# Swapping residues in a nanobody against a glutaredoxin domain-containing protein

The starting design was a 117-residue nanobody that sat against helices and a neighbouring loop of a glutaredoxin domain-containing protein from Gammaproteobacteria. None of these binders was made or assayed; structures and outcomes alike are predictions.

Target sequence: MADKQYPVTLFSLSWCSFCRAAKQLLTQLEIPFRVFELDQGDFLEPQRQREVRSRLQVLTRSGTLPQLFIGGDSVGGYTDSQAAARDGRLTALLEKHHITTGKP

Starting nanobody: QVQLQESGGGLVQAGGSLRLSCKASGITSSIYGMTWYRQAPGKERELVALIANDGNTFTVDSVKGRFTISRDNVQNTVYLEMNNLKPEDTAVYYCNAEDMIRERDYWGQGTQVTVSS

Structure prediction before any mutation:
Amino acid sequence: MADKQYPVTLFSLSWCSFCRAAKQLLTQLEIPFRVFELDQGDFLEPQRQREVRSRLQVLTRSGTLPQLFIGGDSVGGYTDSQAAARDGRLTALLEKHHITTGKP
Amino acid sequence: QVQLQESGGGLVQAGGSLRLSCKASGITSSIYGMTWYRQAPGKERELVALIANDGNTFTVDSVKGRFTISRDNVQNTVYLEMNNLKPEDTAVYYCNAEDMIRERDYWGQGTQVTVSS
């Protein structure tokens, strides 16, 4: 579960095309989000990176990136996020967690 | 060894069409999809379109409705169909594959697209 103070979180690799597509999707939908780039900064420390990736695998049952969370709810990778945007599940999750977007 | 070879670039008039091809070899199960990028002179390389192994696609807004990415699994080739070309589409177009287990990517040598006004 992501912390309530970070309601939309994307776990990402900065060079990854699927991760870039996920960022563009969220930006186009005007959804504010926080990015954790696992190939940069504090995540370069090996123990911290192993812990985060192990936690993501447990929470998402996947070893792949990107992974999108809305509040404590896992949306999935890029394809899951795109589908959720198209079928209204993303909007429903944002409302469930009281997340304000740039769209009315 | 993953190897990517682009072809199909050239000079076209504005409003014209081209189809780019990316022939792939050595693709492994850790490669989850293929991506087209482009780089105009003096600019950074930018994502254009992506196709996942499941057939799902993404296309950036600046070319949405004009460019279509597709794949032929028999020929191991990814295509970018480019219609209604504009001078701002002028760039070197690169094919990219990403190995998510080794966390690295592979690039072709690029193919030049030049759109004259």

Numbering runs sequentially along each chain, without an antibody scheme. The binder's Thr35, Tyr37 and Glu98 hydrogen-bonded to target Ser17, and its Leu50 and Ala52 lay against target Phe18. CDR3 covered target Trp15, with binder Glu103 forming a salt bridge to target Arg53. In CDR2, Phe58 rested on target Ala21, Gln24 and Tyr78.

## Glutamate 98 to asparagine, aspartate 105 to glycine

With both CDR3 swaps, the candidate ranked far better than the start and became the parent sequence. Asn98 kept the glutamate's hydrogen bonds to target Ser17 and its contact with Trp15, though not with Cys16, while Gly105 gave up most of the aspartate's contact with Trp15. Shedding charge from a partly buried patch may have helped, but neither swap was tried alone.

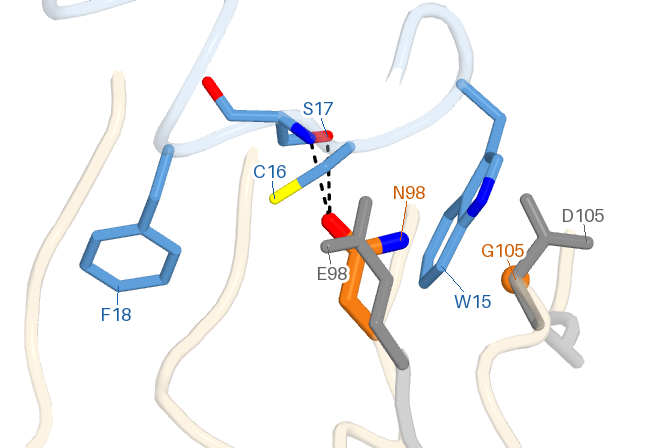
Glutamate 98 to asparagine and aspartate 105 to glycine, with old side chains gray, new ones orange, and target Trp15 through Phe18 blue. These views use one predicted model apiece and draw its polar contacts as dashes; the discussion ignores those that don't recur across predictions.

## Phenylalanine 58 to lysine

Computed binding went down sharply with lysine here, so the parent sequence stayed. Phe58 had touched target Ala21, Gln24, Leu25, Gln28 and Tyr78, whereas the candidate could not be placed reliably. A charged tip probably suited this partly nonpolar surface poorly.

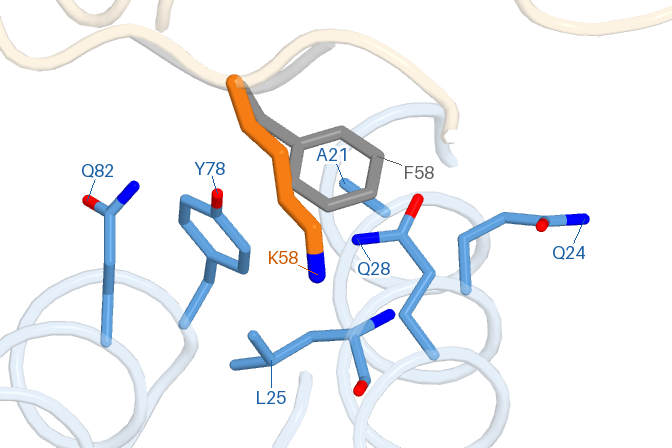
Phenylalanine 58 to lysine, overlaid on the earlier pose near target Ala21, Leu25 and Tyr78.

## Glycine 33 to valine

This CDR1 swap was predicted to improve binding and was kept. Glycine had only grazed target Phe18, while valine settled against the ring, plausibly filling a gap. The pose shifted too: binder Leu47 gained a backbone hydrogen bond to target Gln24, and binder Tyr32 and Ala52 eased away from target Phe18.

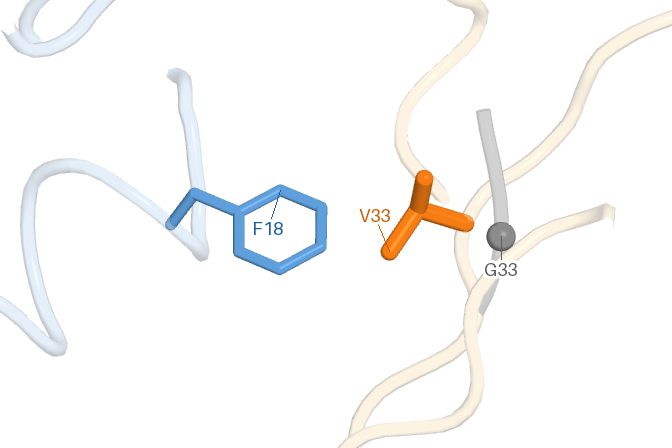
Glycine 33 to valine beside target Phe18, with the old binder overlaid on the new pose.

## Valine 33 to asparagine, phenylalanine 58 to histidine, asparagine 98 to isoleucine

The triple swap ranked far worse and was dropped. In the parent sequence, Val33 and Phe58 met target Phe18, and Asn98 hydrogen-bonded to the backbone of target Trp15 and Ser17. The candidate had no dependable pose. It made nonpolar contacts more polar and removed a hydrogen-bonding amide, and any of these changes could have been responsible.

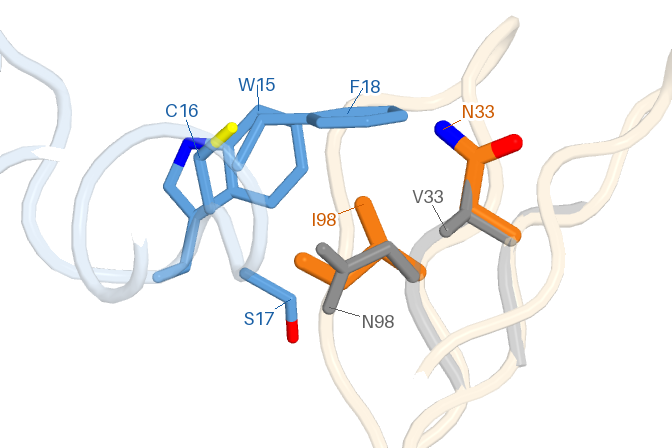
Asparagine 98 to isoleucine and valine 33 to asparagine, overlaid on the earlier pose near target Trp15 through Phe18.

## Alanine 52 to aspartate

Aspartate at this CDR2 position was predicted to be harmful, and the parent sequence was retained. Old and new side chains both just brushed target Phe18, so the contacts did not explain the loss.

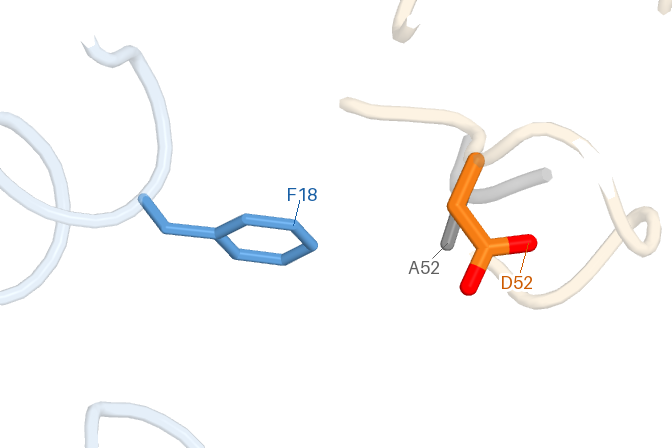
Alanine 52 to aspartate near target Phe18.

## Phenylalanine 58 to isoleucine

Computed binding went up with isoleucine, which was carried forward. It lay against target Phe18 and Tyr78, as phenylalanine had in the parent sequence. The site apparently needed a nonpolar group more than a ring, and the branched shape may have fitted better.

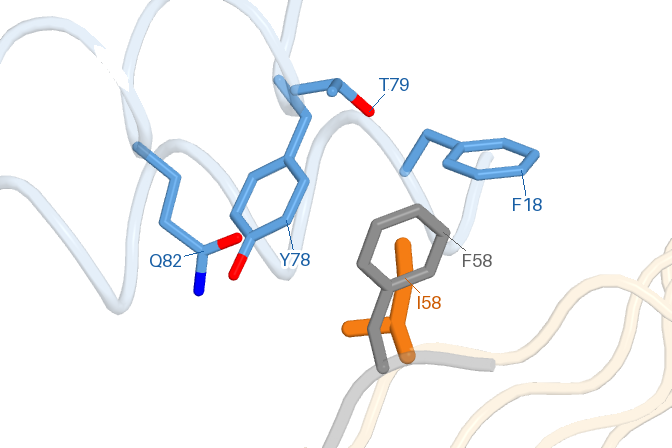
Phenylalanine 58 to isoleucine among target Phe18, Tyr78, Thr79 and Gln82.

## Glutamate 103 to asparagine

This swap was predicted to impair binding and was discarded. Glu103 had leaned on target Trp15, made a backbone hydrogen bond to it and paired with target Arg53. In a shifted pose, Asn103 met target Phe36 and Phe43 instead. A shorter, neutral side chain cannot form that salt bridge, which likely mattered.

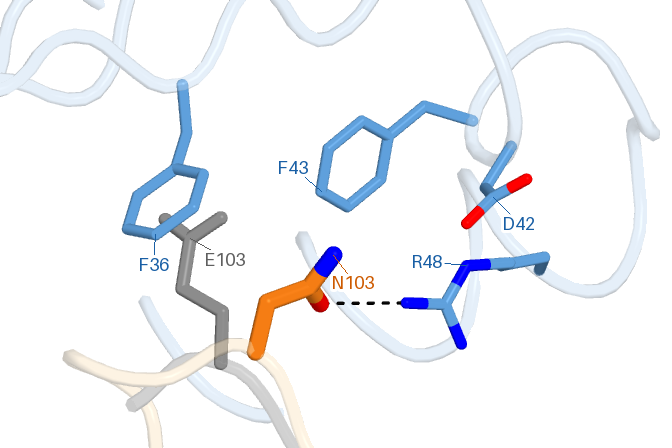
Glutamate 103 to asparagine near target Phe36 and Phe43, with the old binder overlaid on the new pose.

## Threonine 28 to isoleucine

Isoleucine here was predicted to be harmless, ranking about level with the parent sequence, and was not adopted. Neither side chain had a lasting contact with the target.

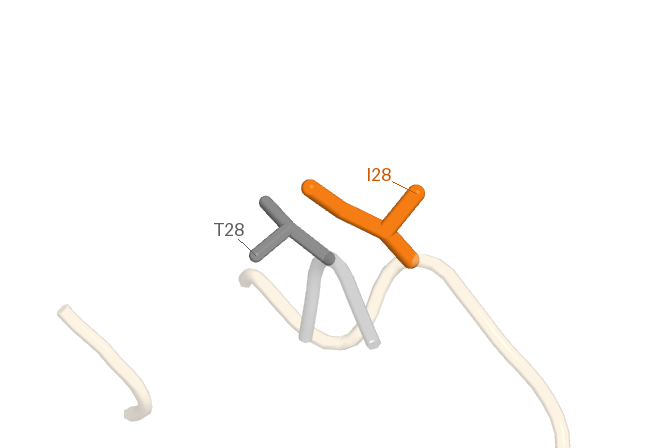
Threonine 28 to isoleucine, with no target residue close enough to draw.

## Aspartate 54 to glycine

The glycine candidate ranked far worse and was set aside. Neither residue consistently touched the target, yet the pose moved and binder Glu103 lost its backbone hydrogen bond to target Trp15. Direct contacts offered no explanation, though glycine may have loosened CDR2.

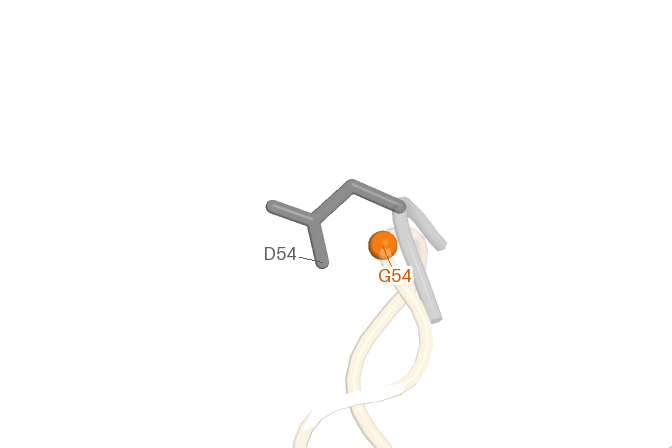
Aspartate 54 to glycine, with no target residue within drawing range.

## Threonine 35 to leucine

Computed binding fell steeply with leucine, so threonine stayed. Thr35 had nestled against target Ser17 and hydrogen-bonded to it. The candidate took a different pose in which Leu35 had no stable partner, suggesting that a larger side chain without a polar group did not fit beside the serine.

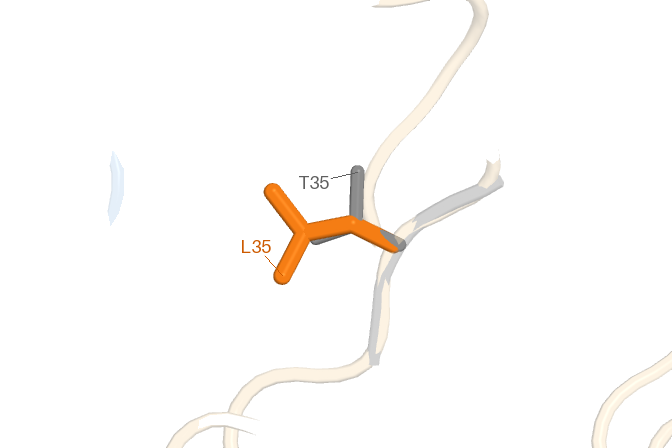
Threonine 35 to leucine, with the old binder overlaid on the new pose and no target residue near enough to draw.

## Alanine 52 to aspartate, methionine 100 to arginine, isoleucine 101 to glutamate

Together these swaps were predicted to be helpful, and all three entered the parent sequence. None of the new side chains held a target contact, and Met100's contact with target Trp15 disappeared. Elsewhere, binder Tyr32 gained contact with target Trp15 and Phe18, and binder Leu47 with target Arg20, while binder Asn98 lost its bond to the side chain of target Ser17.

The benefit may therefore have been indirect. Asp52 had ranked worse alone in an earlier parent sequence, and no single swap could be credited here.

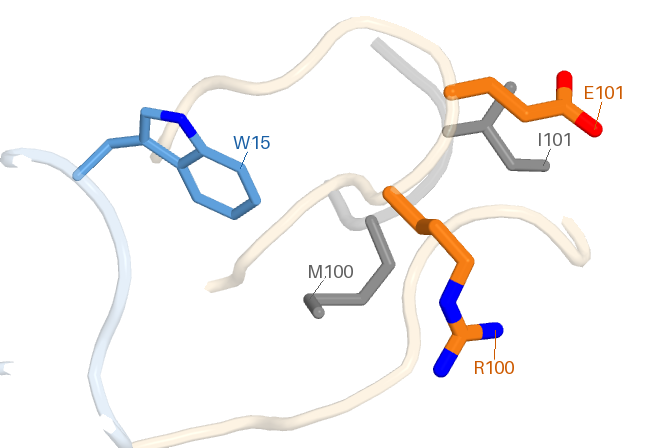
Methionine 100 to arginine and isoleucine 101 to glutamate near target Trp15.

## Valine 33 to tyrosine

Tyrosine was predicted to impair binding severely and was not kept. It reached target Ser17 as well as valine's partner, Phe18, but binder Tyr32 lost its hold on target Trp15 and Phe18. The large ring probably crowded out its neighbour.

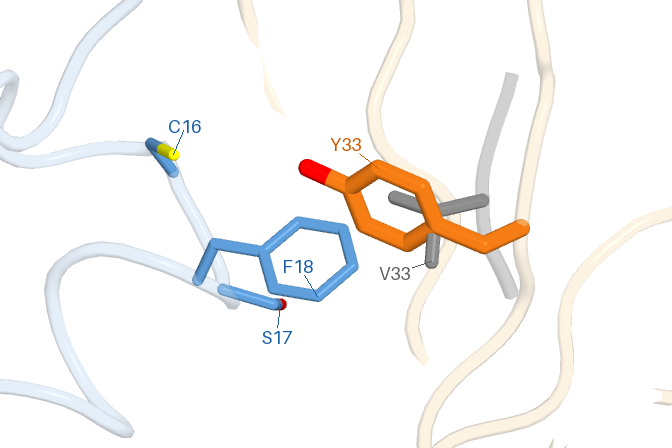
Valine 33 to tyrosine beside target Cys16, Ser17 and Phe18.

## Leucine 50 to arginine

This candidate ranked far worse, leaving the parent sequence unchanged. Leu50 had covered target Ser17 and Phe18, and with arginine no trustworthy complex emerged. Burying a long, charged side chain so centrally was probably costly.

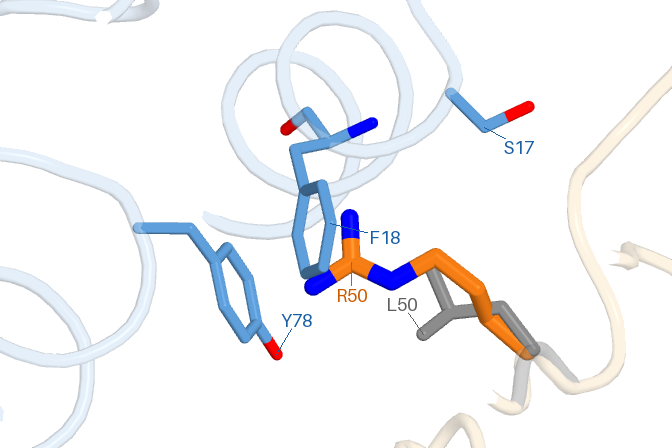
Leucine 50 to arginine, overlaid on the earlier pose near target Ser17, Phe18 and Tyr78.

## Threonine 35 to asparagine

Computed binding was essentially unchanged by asparagine, and threonine remained. Asn35 reproduced both the close contact and the hydrogen bond with target Ser17, so another small polar residue apparently could do the job. Binder Tyr37 and Asn98 gained contacts with that serine, while binder Leu47 drew away from it and from target Arg20.

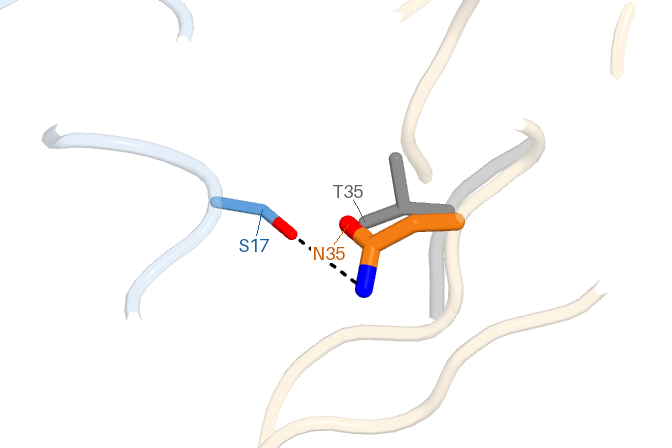
Threonine 35 to asparagine beside target Ser17.

## Threonine 35 to glutamine

Glutamine was predicted to be very harmful and was rejected. Where threonine had bonded to target Ser17, this candidate gave no credible arrangement to inspect. Glutamine carries asparagine's amide on a chain one carbon longer, which pointed to a tight size limit.

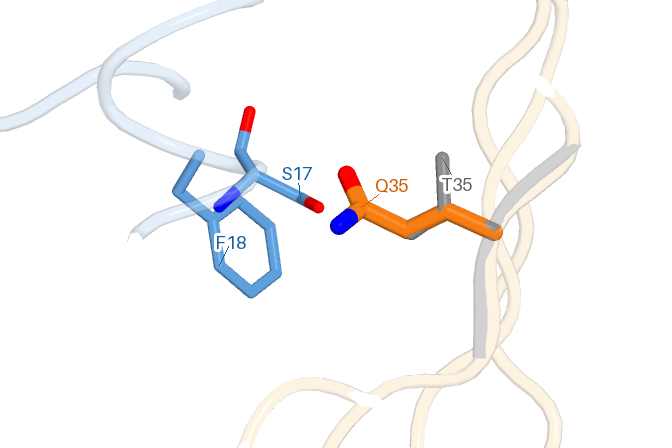
Threonine 35 to glutamine, overlaid on the earlier pose near target Ser17 and Phe18.

## Asparagine 98 to phenylalanine, glutamate 103 to aspartate, arginine 104 to tryptophan

With these CDR3 swaps, computed binding went far down, and the parent sequence stood. The candidate's placement was uncertain. Phenylalanine could not supply Asn98's side-chain hydrogen bonds to the target backbone, aspartate had less reach toward target Arg53, and tryptophan added bulk where Arg104 had only skimmed target Trp15. Their effects could not be separated.

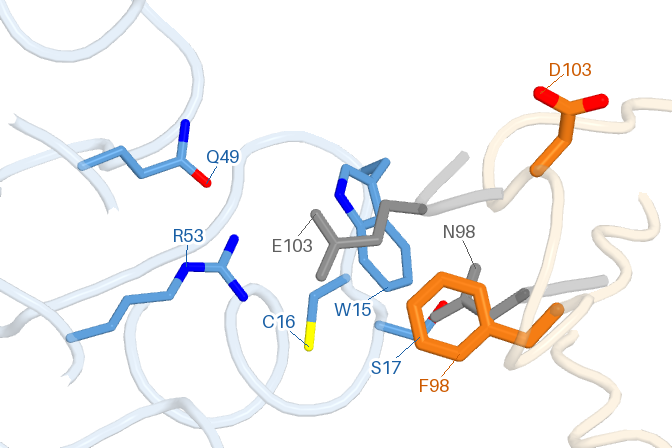
Asparagine 98 to phenylalanine and glutamate 103 to aspartate, overlaid on the earlier pose near target Trp15, Ser17 and Arg53.

## The final design and what the target wants

The best design overall carried Val33, Asp52, Ile58, Asn98, Arg100, Glu101 and Gly105. It ranked far better than the start, and its interface was predicted with confidence.

Final nanobody: QVQLQESGGGLVQAGGSLRLSCKASGITSSIYVMTWYRQAPGKERELVALIDNDGNTITVDSVKGRFTISRDNVQNTVYLEMNNLKPEDTAVYYCNANDRERERGYWGQGTQVTVSS

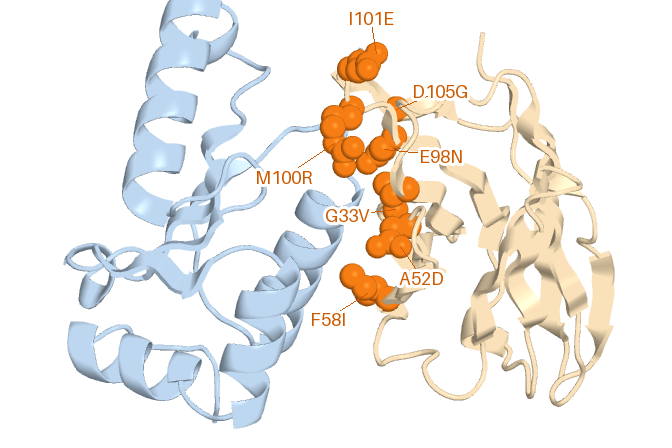
The final complex, with the target pale blue, the binder pale orange and side chains that differ from the start as orange spheres.

The predictions favored compact polar residues around target Ser17. Binder position 35 suited threonine or asparagine, supported by hydrogen bonds from binder Tyr37 and Asn96, while Asn98 engaged the backbone of target Trp15 and Ser17. Around target Phe18 they favored moderately sized nonpolar side chains: binder Val33, Leu50 and Ile58, the last also meeting target Tyr78. Binder Tyr32 spanned target Trp15 and Phe18, and binder Glu103 supplied the charge and reach for target Arg53.

The predictions argued against positive charge at binder positions 50 and 58, tyrosine at 33, leucine or glutamine at 35, and asparagine at 103. They also disfavored glycine at 54, even though that position made no lasting contact with the target.